How does a small protein grip a surface where greasy side chains sit among charges and exposed backbone? It has to cover the former while repaying polar groups for the water they lose. Our target is a CBS domain-containing protein, and our binder has 88 residues.

Here is the target: MATETSSLAMPSLTERTARDAMHSRFIAVDGFVTVAEGLALLRQRQASVIIINRRNEQDELGIVLPSDIAKKVLSPSRPPERVNLYEIMTKPVVSVRPEMNIRYCARLFEQFGLSLAPVVDTNHHVIGIVDYHHLILDWLSASQTTHP

And the starting binder: MDEDFDVPEATPKEVAELLSKIKNAKPEDRITFDFKVSEKDDHLYVIIEVYKDGKLIAKGLVNTDKNPEGRKAIKEFLKEFSGGQMKN

Co-folded model of the target and the binder:
Amino acid sequence: MATETSSLAMPSLTERTARDAMHSRFIAVDGFVTVAEGLALLRQRQASVIIINRRNEQDELGIVLPSDIAKKVLSPSRPPERVNLYEIMTKPVVSVRPEMNIRYCARLFEQFGLSLAPVVDTNHHVIGIVDYHHLILDWLSASQTTHP
Amino acid sequence: MDEDFDVPEATPKEVAELLSKIKNAKPEDRITFDFKVSEKDDHLYVIIEVYKDGKLIAKGLVNTDKNPEGRKAIKEFLKEFSGGQMKN
Repeated sequence: MATETSSLAMPSLTERTARDAMHSRFIAVDGFVTVAEGLALLRQRQASVIIINRRNEQDELGIVLPSDIAKKVLSPSRPPERVNLYEIMTKPVVSVRPEMNIRYCARLFEQFGLSLAPVVDTNHHVIGIVDYHHLILDWLSASQTTHP
Repeated sequence: MDEDFDVPEATPKEVAELLSKIKNAKPEDRITFDFKVSEKDDHLYVIIEVYKDGKLIAKGLVNTDKNPEGRKAIKEFLKEFSGGQMKN
């Protein structure tokens, strides 16, 4: 009888998804919020990702990361109270659906060199963020529940 | 659900043309776009959808596991437009 040792070490056949692995350490704000205001909200919410809301149904989500603020505001010594988030945001944002299996999230990140992606539902709401760290933590958790 | 896969896979040339159309769009064109990610038969796909006034006007289906030229074109496009998400 063939051993299933490799299957015990692999992610379980459970359907672990972006919804399972995502975290909620983000804020979602209007693009006319200033960098200073965004930083205060990040501190208040203990968050690290800023999502910029669509202006209307014909618009796309935007994202601002601490590295964007460091590169585009801190480094050039711009006053953060005079810079709006829309001025430094990245858009469009590559996002994943909540139902996407975590192995495909990891493959997406590898293929495109991504560090994270928002999890976006069918109503275009960001419900979480996935990144390599949380993908692996969820995978570890699922692997422990499938012990022989 | 199956609407992600209701078109033939785009050739690398078709991918490049679609991305160029998005890149060259002006605000007054009222063009928006979405990059959806999906999977089928253990392959990862990127679906590029282009909308005008909220109505789908173009769609590109790209198997990013088996179409390295299409994947490269998308990756280069994302470097220009989504650099914040990318590792550098």

Every structure and verdict on binding here is computed, with nothing measured.

Initially, binder Leu44 lies against target Tyr104, Arg107 and Leu108, while binder Val46, Ile74 and Leu78 gather around target Phe112. Each step mutates the best design so far, which we call the reference.

## Step 1

We begin with D4H+E39Q+L44F+D53S, and predicted binding is sharply reduced. Binder Phe44 adds contact with target Gln111, and binder Gln39 stays against target Tyr104. But two salt bridges disappear, from binder positions 4 and 42 to target Arg97 and Arg107, perhaps outweighing the added packing.

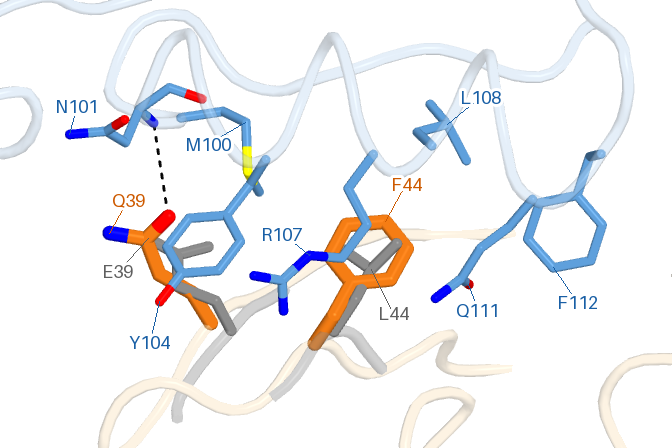
L44F and E39Q, old side chains gray and new orange, with target Tyr104, Arg107 and Gln111 in blue. Only one of the repeated predictions is pictured each time, with dashes for its possible hydrogen bonds; a bond that most other predictions lack is treated as absent in the text.

## Step 2

L44S+V46T+L78I+Q85N makes the design far less likely to bind, by the model. It cannot be placed reliably, so we have no new contacts to read. Plausibly, serine and threonine cover the hydrophobic patch poorly, and asparagine falls short of the target backbone that binder Gln85 reaches.

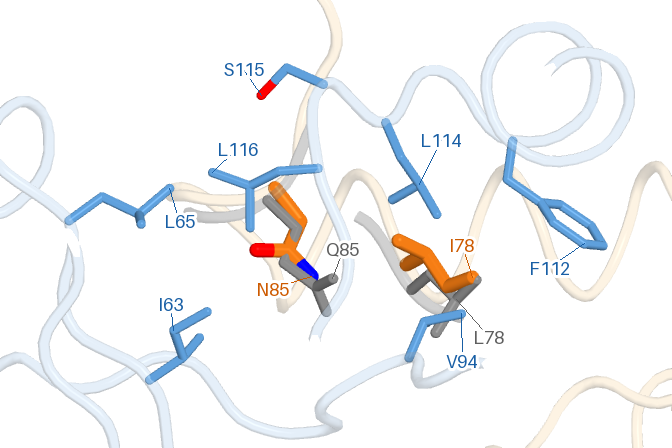
Q85N and L78I, with target Val94, Phe112 and Leu116.

## Step 3

With V37A, predicted binding is improved. Alanine still touches target Met100 and Leu108, and its backbone now hydrogen-bonds to that of target Ser95. Binder Phe35 also settles against target Pro92 and Val94. Removing valine's branches probably lets the two strands approach. This becomes the reference.

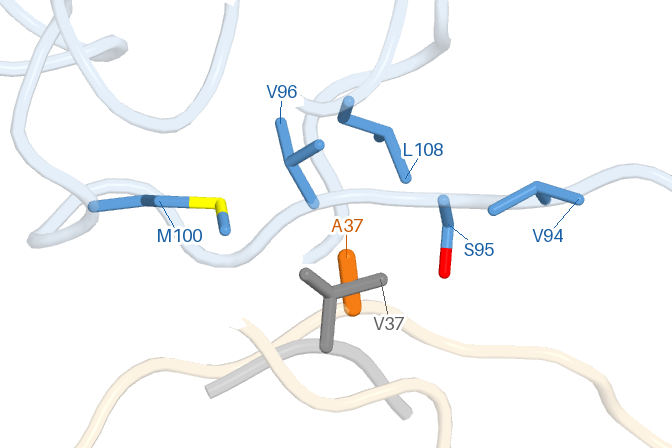
V37A, with target Ser95, Met100 and Leu108.

## Step 4

M86L leaves predicted binding unchanged. Either side chain only grazes the target from Phe112 to Ser115, so there seems little to gain or lose. We keep the reference.

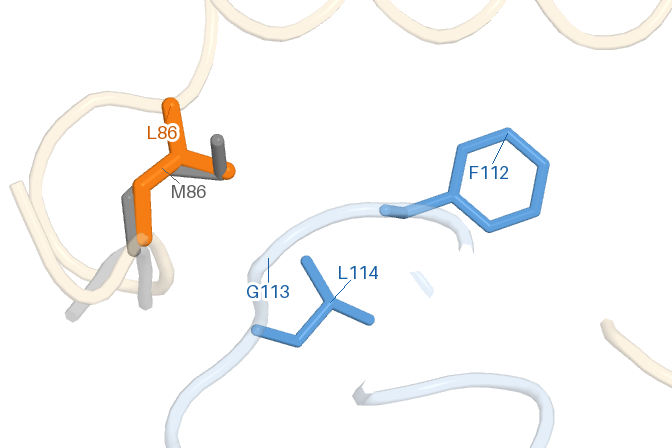
M86L beside target Phe112, Gly113 and Leu114.

## Step 5

Next comes E39N+G84S+M86L+K87R, expected to be a stronger binder. Binder Asn39 hydrogen-bonds to the backbone of target Asn101. Binder Ser84 offers its hydroxyl to target Asp68 and Thr90, where glycine had only backbone.

Arginine can donate hydrogen bonds across a broader group than lysine, and binder Arg87 gains bonds to target Tyr132 and the backbone of Phe109 and Leu114, plus a salt bridge with target Glu110. We cannot divide the credit, and all four mutations enter the reference.

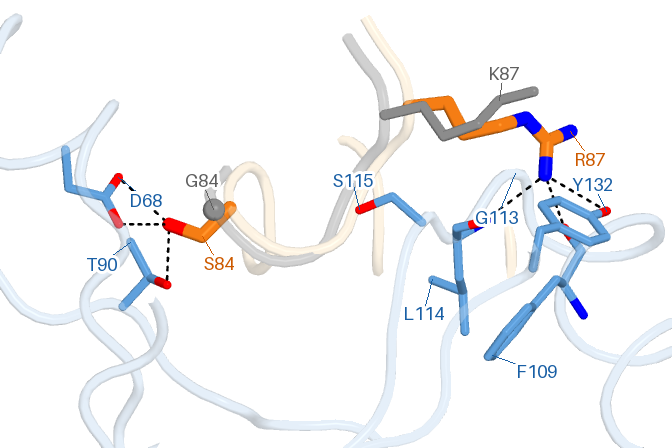
K87R and G84S, with target Asp68, Thr90, Phe109 and Tyr132.

## Step 6

After H43S, the design is about as likely to bind, by the model. Histidine and serine both merely brush target Tyr104, suggesting the ring contributes little. The reference stands.

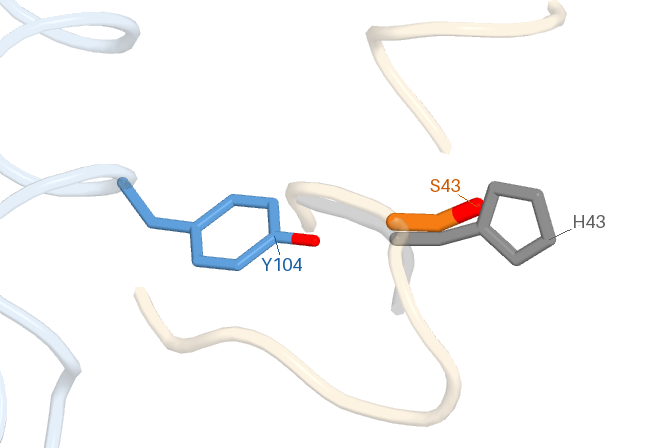
H43S near target Tyr104.

## Step 7

K75I reduces predicted binding. Isoleucine meets target Phe112 just as lysine does, but binder Leu78 loses that ring, and binder Arg87 loses its salt bridge to target Glu110. A branched side chain in this helix may shift the surrounding fit, so lysine stays.

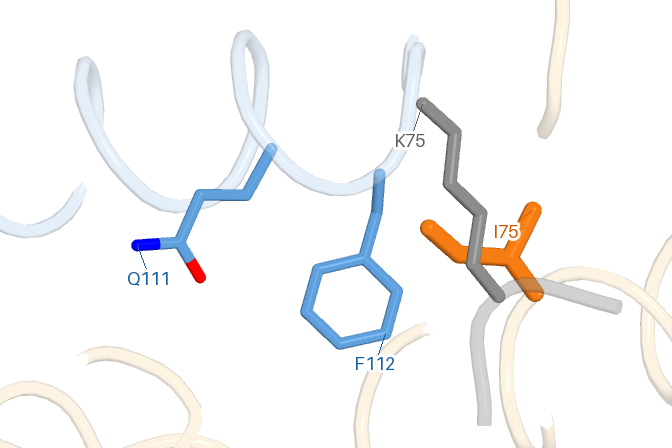
K75I, with target Gln111 and Phe112.

## Step 8

For S38D, predicted binding is essentially the same. Aspartate rests against target Arg97, which serine hardly reaches, yet the opposite charges form no salt bridge. We leave it behind.

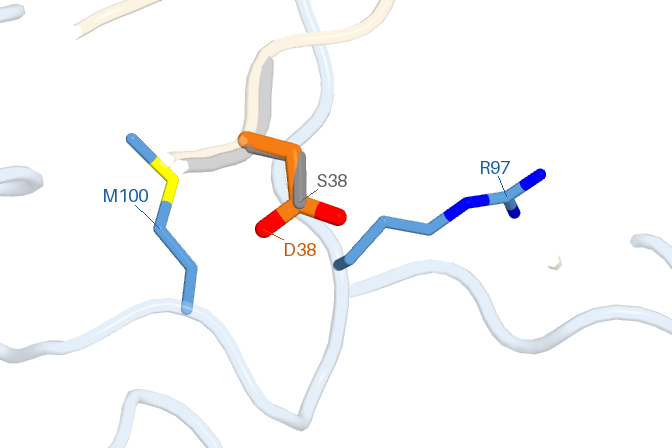
S38D, with target Arg97 and Met100.

## Step 9

M1G+A37V+N39E+D53N is expected to be a weaker binder. Binder positions 1 and 53 behave as before. Valine keeps alanine's packing but loses the backbone bonds to target Ser95 and Arg97, while glutamate gives up the bond to target Asn101. New salt bridges from binder Asp42 apparently cannot compensate.

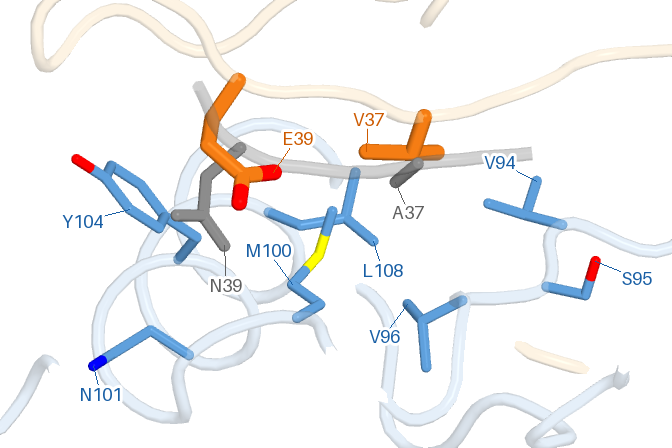
A37V and N39E, with target Ser95, Asn101 and Tyr104.

## Step 10

With F33Y+F35A+F77Y+F81Y, predicted binding is reduced. The tyrosines keep the old contacts, and binder Tyr33 adds target Glu60. Binder Ala35 retains its strand pairing but no longer covers target Pro92. That missing ring is a plausible cause, though the three new hydroxyls may also carry a cost.

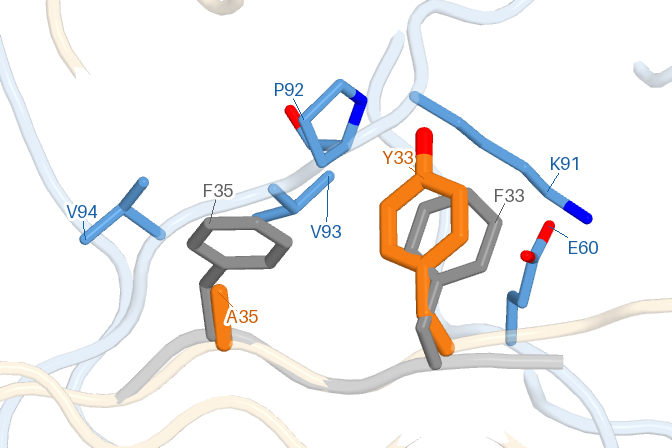
F35A and F33Y, with target Glu60, Pro92 and Val94.

## Step 11

D53K reverses a charge, and predicted binding holds level. A hydrogen bond from the binder's backbone to target Gln58 goes, and lysine finds no lasting partner. That contact looks dispensable, and the reference stays.

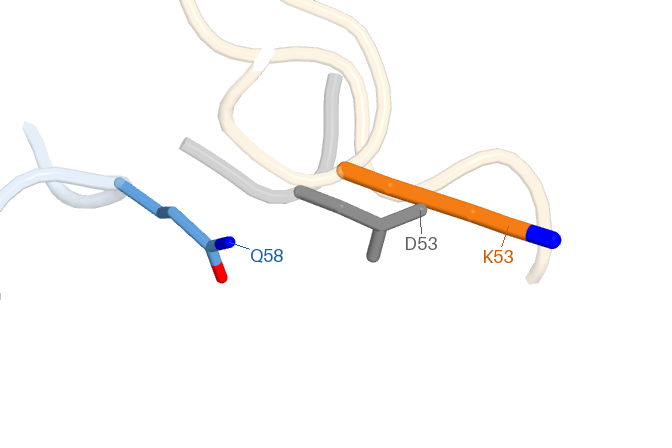
D53K near target Gln58.

## Step 12

I22Y is expected to bind about equally well. Isoleucine has no stable contact, whereas tyrosine reaches target Pro92 and hydrogen-bonds to the backbone of target Lys91. Binder Thr32 meanwhile loses its packing against target Gln58, possibly an even trade. We keep isoleucine.

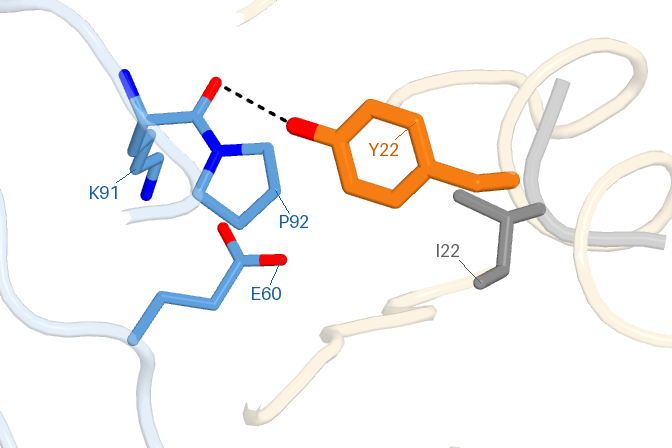
I22Y, with target Lys91 and Pro92.

## Step 13

Now A37V+N39E+S84G+R87K: predicted binding is greatly reduced. The binder's strand loses its bonds to target Ser95, Arg97 and Asn101. In its tail, glycine only skims target Asp68 and Thr90, and lysine holds just target Gly113. The drop exceeds that of step 9, which shares the two strand mutations, suggesting the tail matters too.

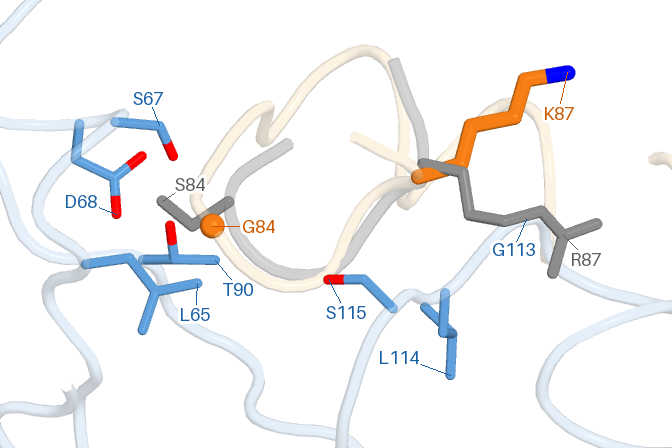
R87K and S84G, with target Asp68, Thr90 and Gly113.

## Step 14

R30G+F33I+S38D+F81Y brings no real change in predicted binding. Isoleucine covers target Pro92 as phenylalanine does, so binder position 33 may not need a ring. Aspartate again meets target Arg97, and the other two positions make little or no contact. None is carried forward.

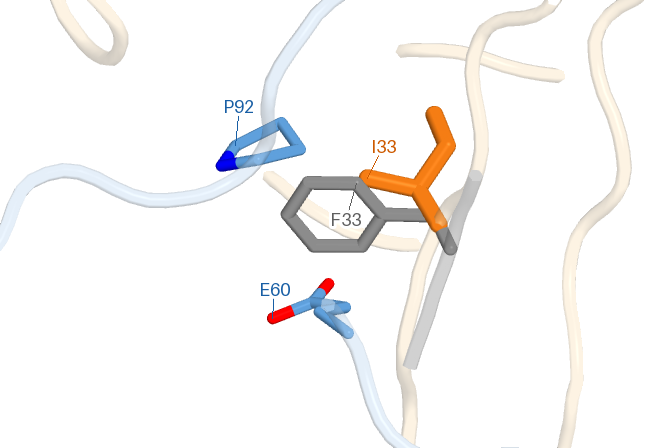
F33I, with target Glu60 and Pro92.

## Step 15

By the model, T32Y+R71V+L78V+F81G is less likely to bind. Tyrosine loses threonine's hydrogen bond to the backbone of target Gln58. Binder Val71 no longer reaches target Gln111, and binder Val78 leaves target Phe112. Shorter side chains probably thin the packing, and valine and glycine may also unsettle the helix.

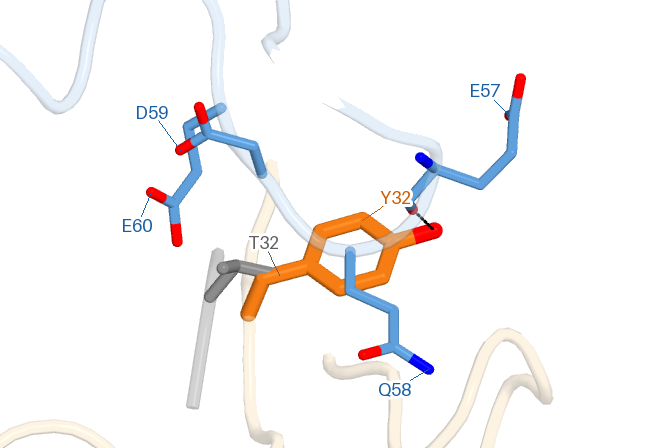
T32Y, with target Gln58, Asp59 and Glu60.

## Step 16

D4W+A37Y+V46F+D65T is expected to be a much weaker binder. Binder Tyr37 touches more hydrophobic residues but forfeits the backbone pairing with target Ser95 and Arg97. Replacing the two aspartates removes their salt bridges to target Arg97 and Arg107. Bulk seems a poor substitute for those polar bonds.

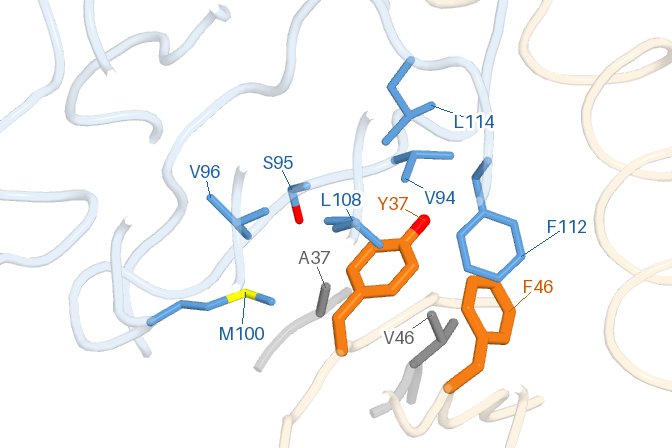
A37Y and V46F, with target Ser95, Met100, Leu108 and Phe112.

## What the target wants

The best design overall comes from step 5 and carries V37A+E39N+G84S+M86L+K87R: MDEDFDVPEATPKEVAELLSKIKNAKPEDRITFDFKASNKDDHLYVIIEVYKDGKLIAKGLVNTDKNPEGRKAIKEFLKEFSGSQLRN

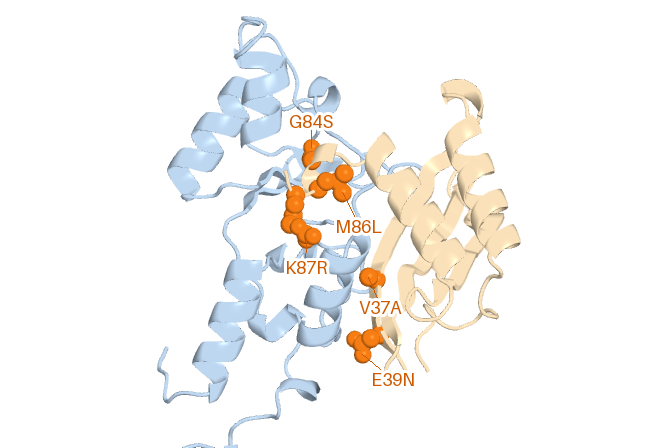
The final complex, target pale blue and binder pale orange, with side chains changed from the start as orange spheres.

The predictions favor a binder strand lying close enough to pair with target Ser95 and Arg97. Alanine at binder position 37 is our clearest lesson, since it helps on its own. From combined mutations, we infer a preference for binder Phe35 over target Pro92, and for hydrogen-bonding side chains at binder Asn39, Ser84, Gln85 and Arg87.

They also favor keeping binder Leu44, Val46, Lys75 and Leu78 over the patch around target Leu108 and Phe112, with binder Asp4 and Asp65 answering the target's arginines. Binder positions 38, 43, 53 and 86 look tolerant of the single mutations tried. What they argue against is bulk at binder position 37, isoleucine at 75, small or polar replacements for the hydrophobic side chains, and extra packing bought at the price of backbone hydrogen bonds.